Interviewer: A leucine on a loop lies beside the strands of this site on a bacterial pyridoxamine 5'-phosphate oxidase N-terminal domain-containing protein.

The target is: MKLSESILHVLLSAQAKALATTGPAGLNVVPVSTVRIIEDEVYLVDCFFNKTRQNLQAENEVALTFWSGLIGYQLKAETEYLSFGGAFEKISKWAQQHYPERKVHGVIKLKPVEIFDISVPRL

The starting minibinder is: MEVYLVKDEKNEDGSKYLRIYLWKDEESGLGYFVIARKSDGKLNVGIIAFPLSKIDEELKKVDDYSADN

Folding the sequences together gives this model.
Amino acid sequence: MKLSESILHVLLSAQAKALATTGPAGLNVVPVSTVRIIEDEVYLVDCFFNKTRQNLQAENEVALTFWSGLIGYQLKAETEYLSFGGAFEKISKWAQQHYPERKVHGVIKLKPVEIFDISVPRL
Amino acid sequence: MEVYLVKDEKNEDGSKYLRIYLWKDEESGLGYFVIARKSDGKLNVGIIAFPLSKIDEELKKVDDYSADN
């Protein structure tokens, strides 16, 4: 499935993003700061993962939540961990320019499966 | 941002798993509970935001969560 423009805007601008994974390292959650769009595909960037990297390399099902103010979503996605190829090279170059002290270990291509609107209703 | 694990619980038969993290963002003045659950092979995650000035009050609410709920 593809994310709507409005959902994608919230994902790119959200003040809080959390990636939940499971696998050999158990249930783990990390903050996500960087999201990149390459050829209409959504990528996360692995600079600082540890247990999450172990999980992503073993299992491809993740849950990502992100929200800004009262607007929030939970995204269920399948992932592909890439440490080579065109998207990896483009994102690594971008990261070197913007965060030169960080090493990009890999990029995580997200294939959206389900999206849930978890926004707080206005009262 | 500072990240703390404040609950890490499995139910009695291990079929349900709950983790709650506290994230402190002093720049914004917000705290977050990040709540992840695995149950029946399904992984879910959500966030609840609150002002950091209310952190002691909000931390008491963590005791209301369990892997079975």

How are substitutions in the binder judged?

Designer: Every structure and every effect on binding comes from computation, not from experiment.

Interviewer: The first step is K38V/L43V/A49I. Binder K38 touches target T22, L43 lies against target A20, T21, V62 and A63, and A49 has no steady partner. Does affinity improve?

Designer: Yes, predicted affinity is better, and this becomes the template for further substitutions. V38 meets that leucine, target L27, V43 keeps target A20 and V62, and I49 reaches target W67. Added nonpolar contact may help, but no substitution earns the credit alone.

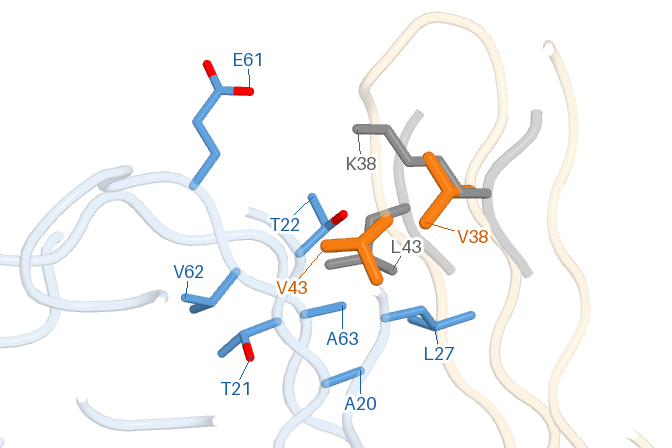
L43V and K38V near target A20, L27 and V62, with old side chains gray, new ones orange and target residues blue. Here and below, any dashes link polar atoms that lie close in one sampled model; the discussion ignores those that don't recur across predictions.

Interviewer: V45, on binder strand 4, nestles among target A20, A63, L64 and T65. Is V45Q an improvement?

Designer: No, a large predicted regression, with no reliable bound arrangement. Burying a longer, polar side chain there is probably costly.

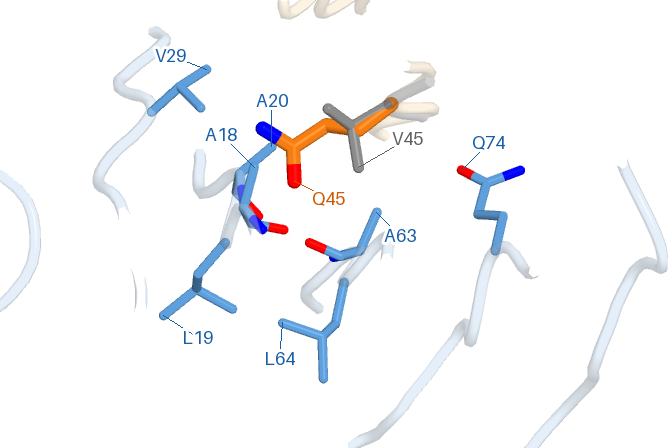
V45Q, overlaid on the earlier pose, near target A20, A63 and L64.

Interviewer: Y17W/Y21H/V45Q also replaces the tyrosines touching target L27 and V29. Is the target bound less tightly?

Designer: Yes, far less tightly in the prediction, and the binder's placement is uncertain. V45Q could suffice to explain that, so the others cannot be judged.

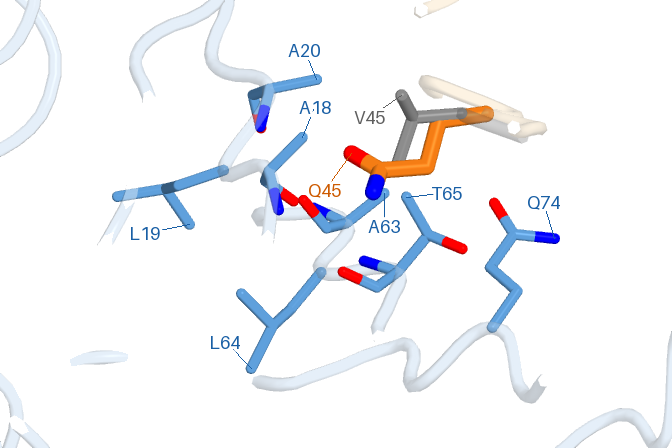
V45Q, overlaid on the earlier pose, near target A63, T65 and Q74.

Interviewer: With V45M in that same pocket, would the binder hold on more firmly?

Designer: No, much less firmly, as modelled. Methionine gains target A18 but loses L64, and binder W23 slips off target K17, A18 and V30. Being nonpolar seems insufficient; shape probably matters too.

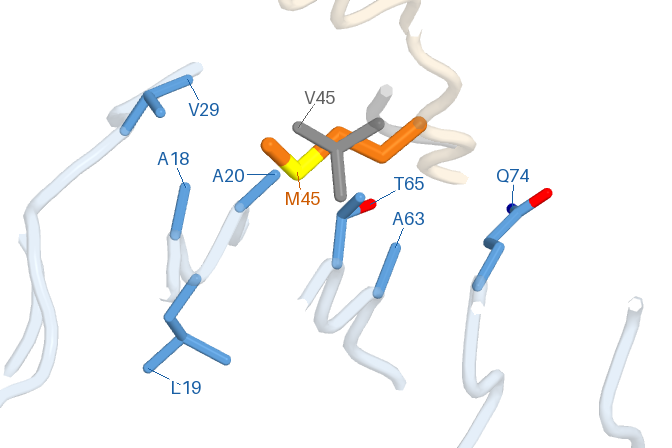
V45M among target A18, A20, A63 and T65.

Interviewer: Binder V43 touches target A20 and V62, N44 hydrogen-bonds to target Q74 and K76, and I49 meets target W67. Does V43T/N44T/I49V outperform the template?

Designer: No, it is predicted to underperform badly, with no trustworthy docking. Added polarity at 43 and shorter reach at 44 and 49 may all contribute.

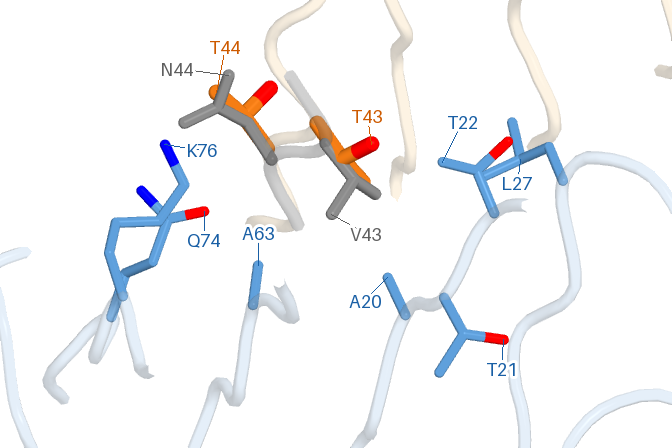
V43T and N44T near target A20, Q74 and K76.

Interviewer: Y17, on binder strand 2, rests on target L27. Is binding better or worse after Y17E?

Designer: Better, by computation, and this is the new template. Glutamate still touches that leucine, so the contacts don't explain the gain.

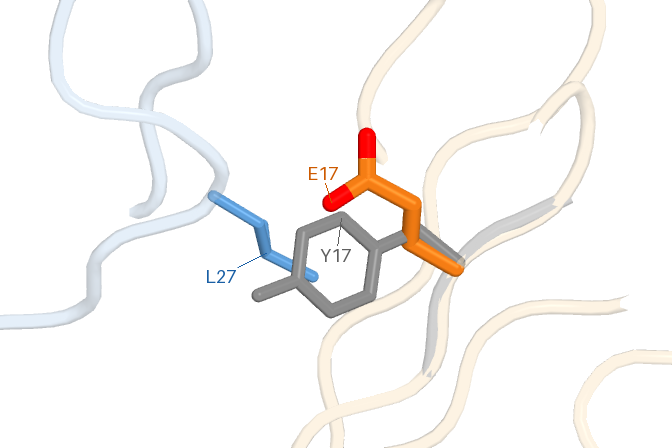
Y17E beside target L27.

Interviewer: V38, on binder strand 3, also touches target L27. Does V38Y give better affinity?

Designer: No, poorer predicted affinity. Tyrosine reaches target T22 as well as L27, but its ring may be too bulky beside these loops.

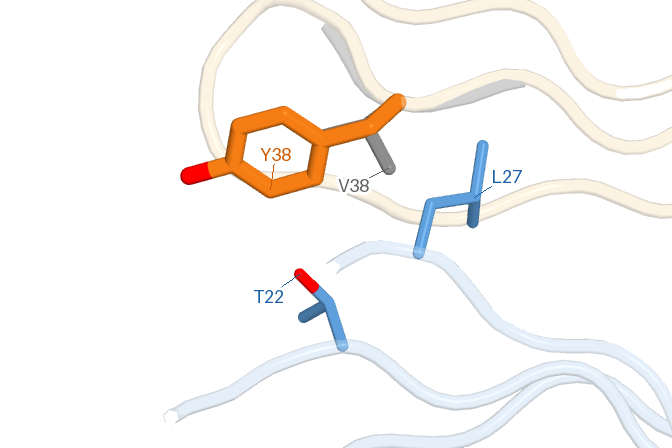
V38Y beside target T22 and L27.

Interviewer: E17R/R19H/V45A changes the pocket valine and residues touching target L27, whose backbone R19 also hydrogen-bonds. Is that an improvement?

Designer: No, a large computed regression. R17 only grazes the leucine, H19 loses the hydrogen bond, and A45 packs against only target T65. An underfilled pocket is one plausible cause.

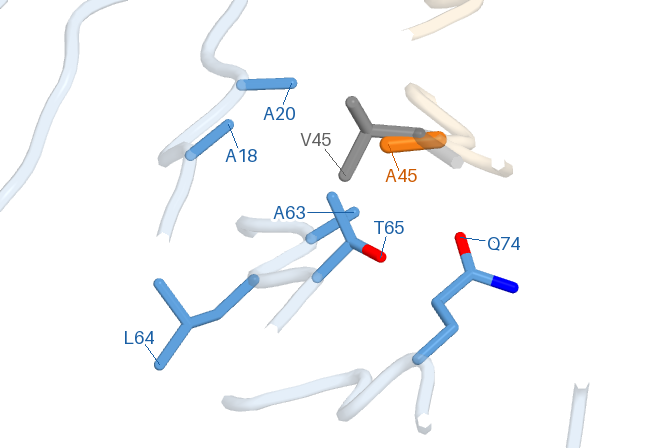
V45A among target A20, A63, L64 and T65.

Interviewer: Binder A36 touches target L27, V43 target A20 and V62, and I47 target T65 and W67. Does A36G/V43I/I47V loosen binding?

Designer: Yes, the modelled hold is far looser. I43 gains target T21, T22 and A63, but G36 hardly reaches the leucine and V47 trades target T65 for I118. The trimming may cost more than the added bulk returns.

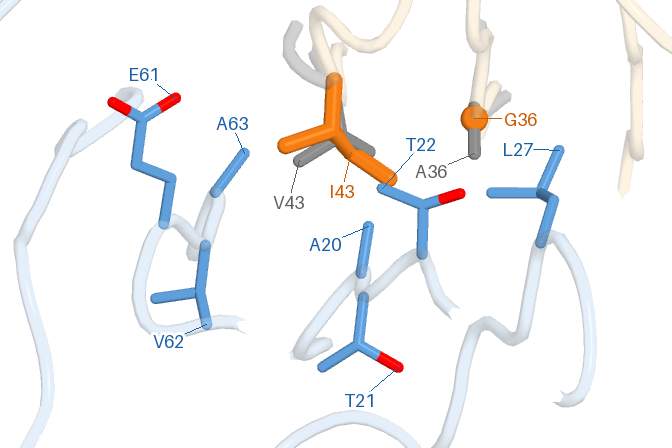
V43I and A36G near target A20, T22 and L27.

Interviewer: Binder L30 and R37 only brush target Q15 and L27, while N44 bonds to target Q74 and K76. Would L30I/R37K/N44R grip more firmly?

Designer: No, the expected grip is much weaker. I30 and K37 offer little contact, R44 loses asparagine's hydrogen bonds, and V43 loses its backbone bond to target K76. That lysine may repel arginine.

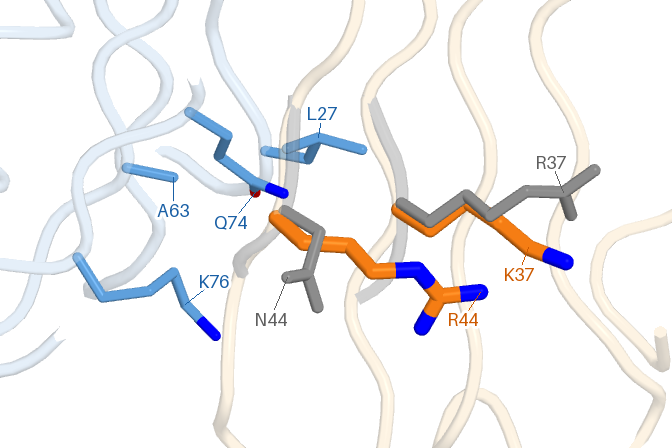
N44R and R37K near target L27, Q74 and K76.

Interviewer: Y32, on binder strand 3, covers target A16. Does Y32L outperform the template?

Designer: No, it underperforms in the prediction. Leucine meets target W67 instead, and binder N44 loses its bond to target Q74. A flat ring probably covers the small alanine better.

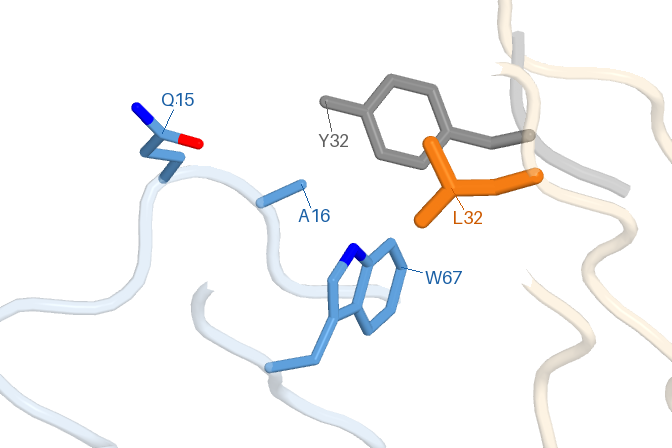
Y32L near target Q15, A16 and W67.

Interviewer: Binder R19 lies against target L27 and bonds to its backbone, close to target K51. Better or worse after R19Q?

Designer: Better, as modelled, and it joins the template. Glutamine keeps the packing and the hydrogen bond, while presumably relieving repulsion from the lysine.

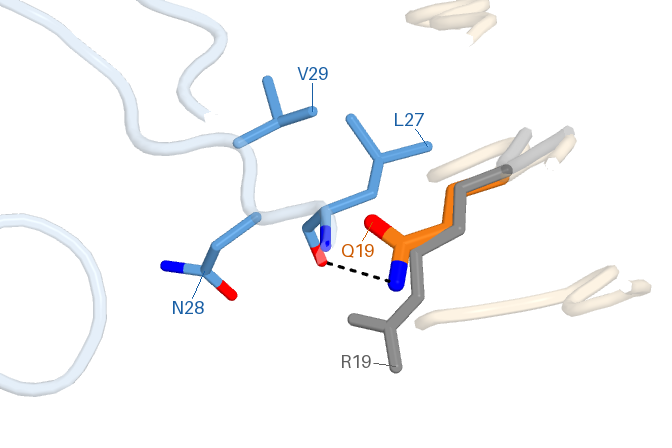
R19Q beside target L27, N28 and V29.

Interviewer: Binder E17 touches target L27, N44 bonds to target Q74 and K76, and I47 contacts target A16, T65 and W67. Does E17F/N44E/I47Q improve affinity?

Designer: No, computed affinity is poorer. F17 keeps the leucine and Q47 hydrogen-bonds to target W67, but E44 loses asparagine's bonds. The new bond may not repay that loss.

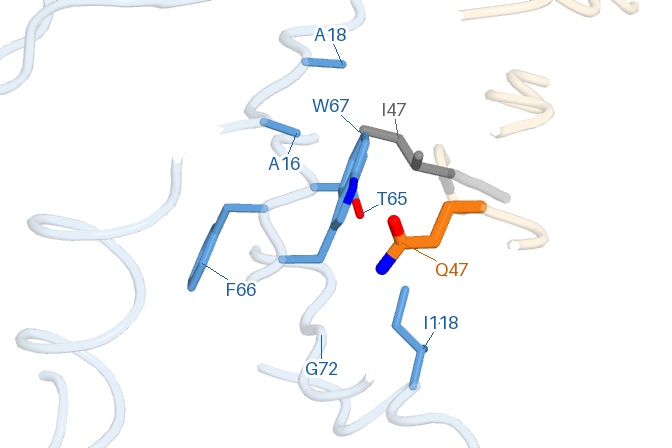
I47Q near target T65, W67 and I118.

Interviewer: W23, on binder strand 2, spreads over target K17, A18, V30 and P31. Is W23P an improvement?

Designer: No, a large predicted regression. Proline makes no lasting contact, the binder shifts, and its E17 and Q19 leave target L27. Losing the broad ring probably hurts, and proline may also distort the strand.

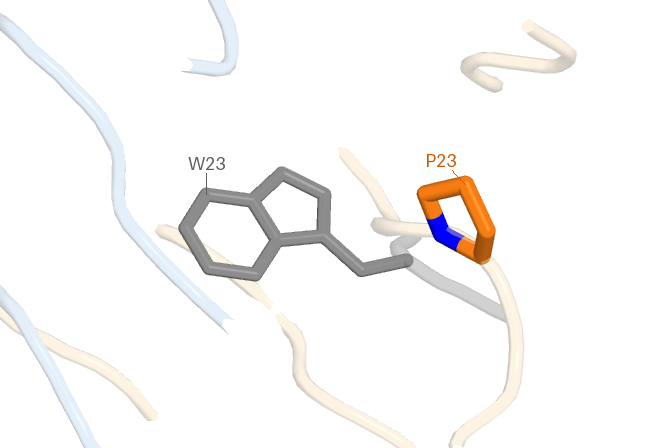
W23P, with the old binder overlaid on the new pose.

Interviewer: Binder Q19 bonds to the backbone of target L27. Is the target held less tightly after Q19D?

Designer: Yes, less tightly, by prediction. Aspartate still touches the leucine but loses the bond, plausibly because it is shorter and its side chain has no hydrogen to donate.

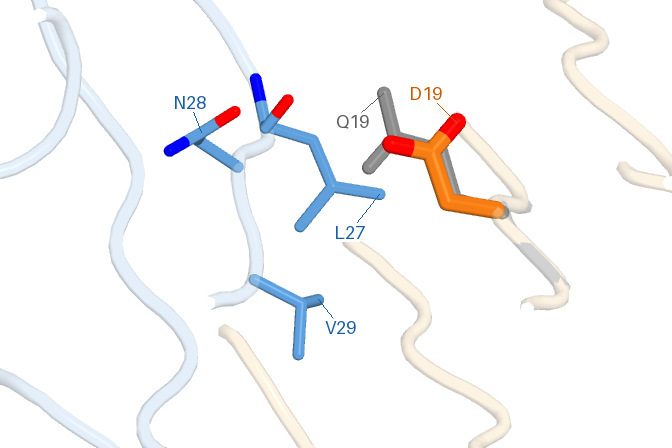
Q19D beside target L27, N28 and V29.

Interviewer: Binder Y21 rests on target V29 and bonds to its backbone. Would Y21I hold more firmly?

Designer: No, about as firmly in the model, so the template keeps tyrosine. Isoleucine loses the bond but adds target P31, while binder Q19 picks up a bond to the backbone of target V29. These changes may cancel.

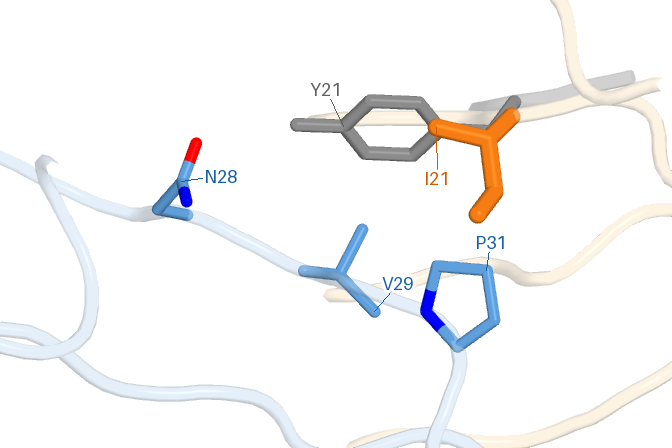
Y21I beside target N28, V29 and P31.

Interviewer: Which design is best overall?

Designer: The one carrying Y17E/R19Q/K38V/L43V/A49I, predicted to bind far better than the start.

Its sequence is: MEVYLVKDEKNEDGSKELQIYLWKDEESGLGYFVIARVSDGKVNVGIIIFPLSKIDEELKKVDDYSADN

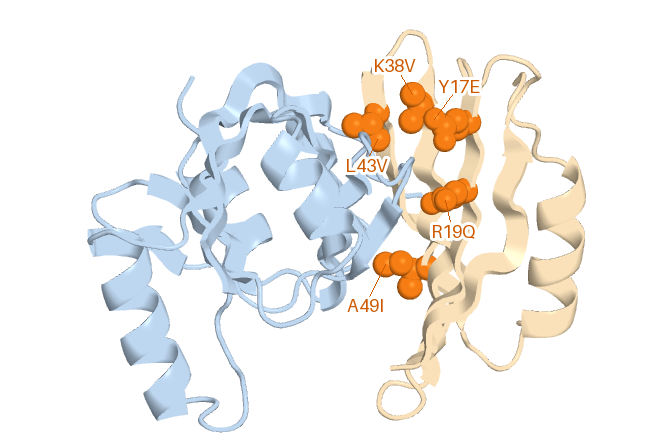
The final complex, with the target pale blue, the binder pale orange and side chains that differ from the start as orange spheres.

Interviewer: What does this target want from a binder?

Designer: The predictions favor a strand whose backbone bonds to target Q74 and K76, with valine at binder position 45. Asparagine at 44, valine at 43 and isoleucines at 47 and 49, against target W67, are supported only by combined substitutions.

Around target L27, they favor a neutral hydrogen-bond donor at binder position 19, glutamate over tyrosine at 17, and compact nonpolar residues at 38 and perhaps 36. Aromatic rings suit 23 and 32, while 21 accepts tyrosine or isoleucine.

They disfavor longer side chains at 45, proline at 23, arginine or aspartate at 19, and probably anything at 44 that gives up its hydrogen bonds.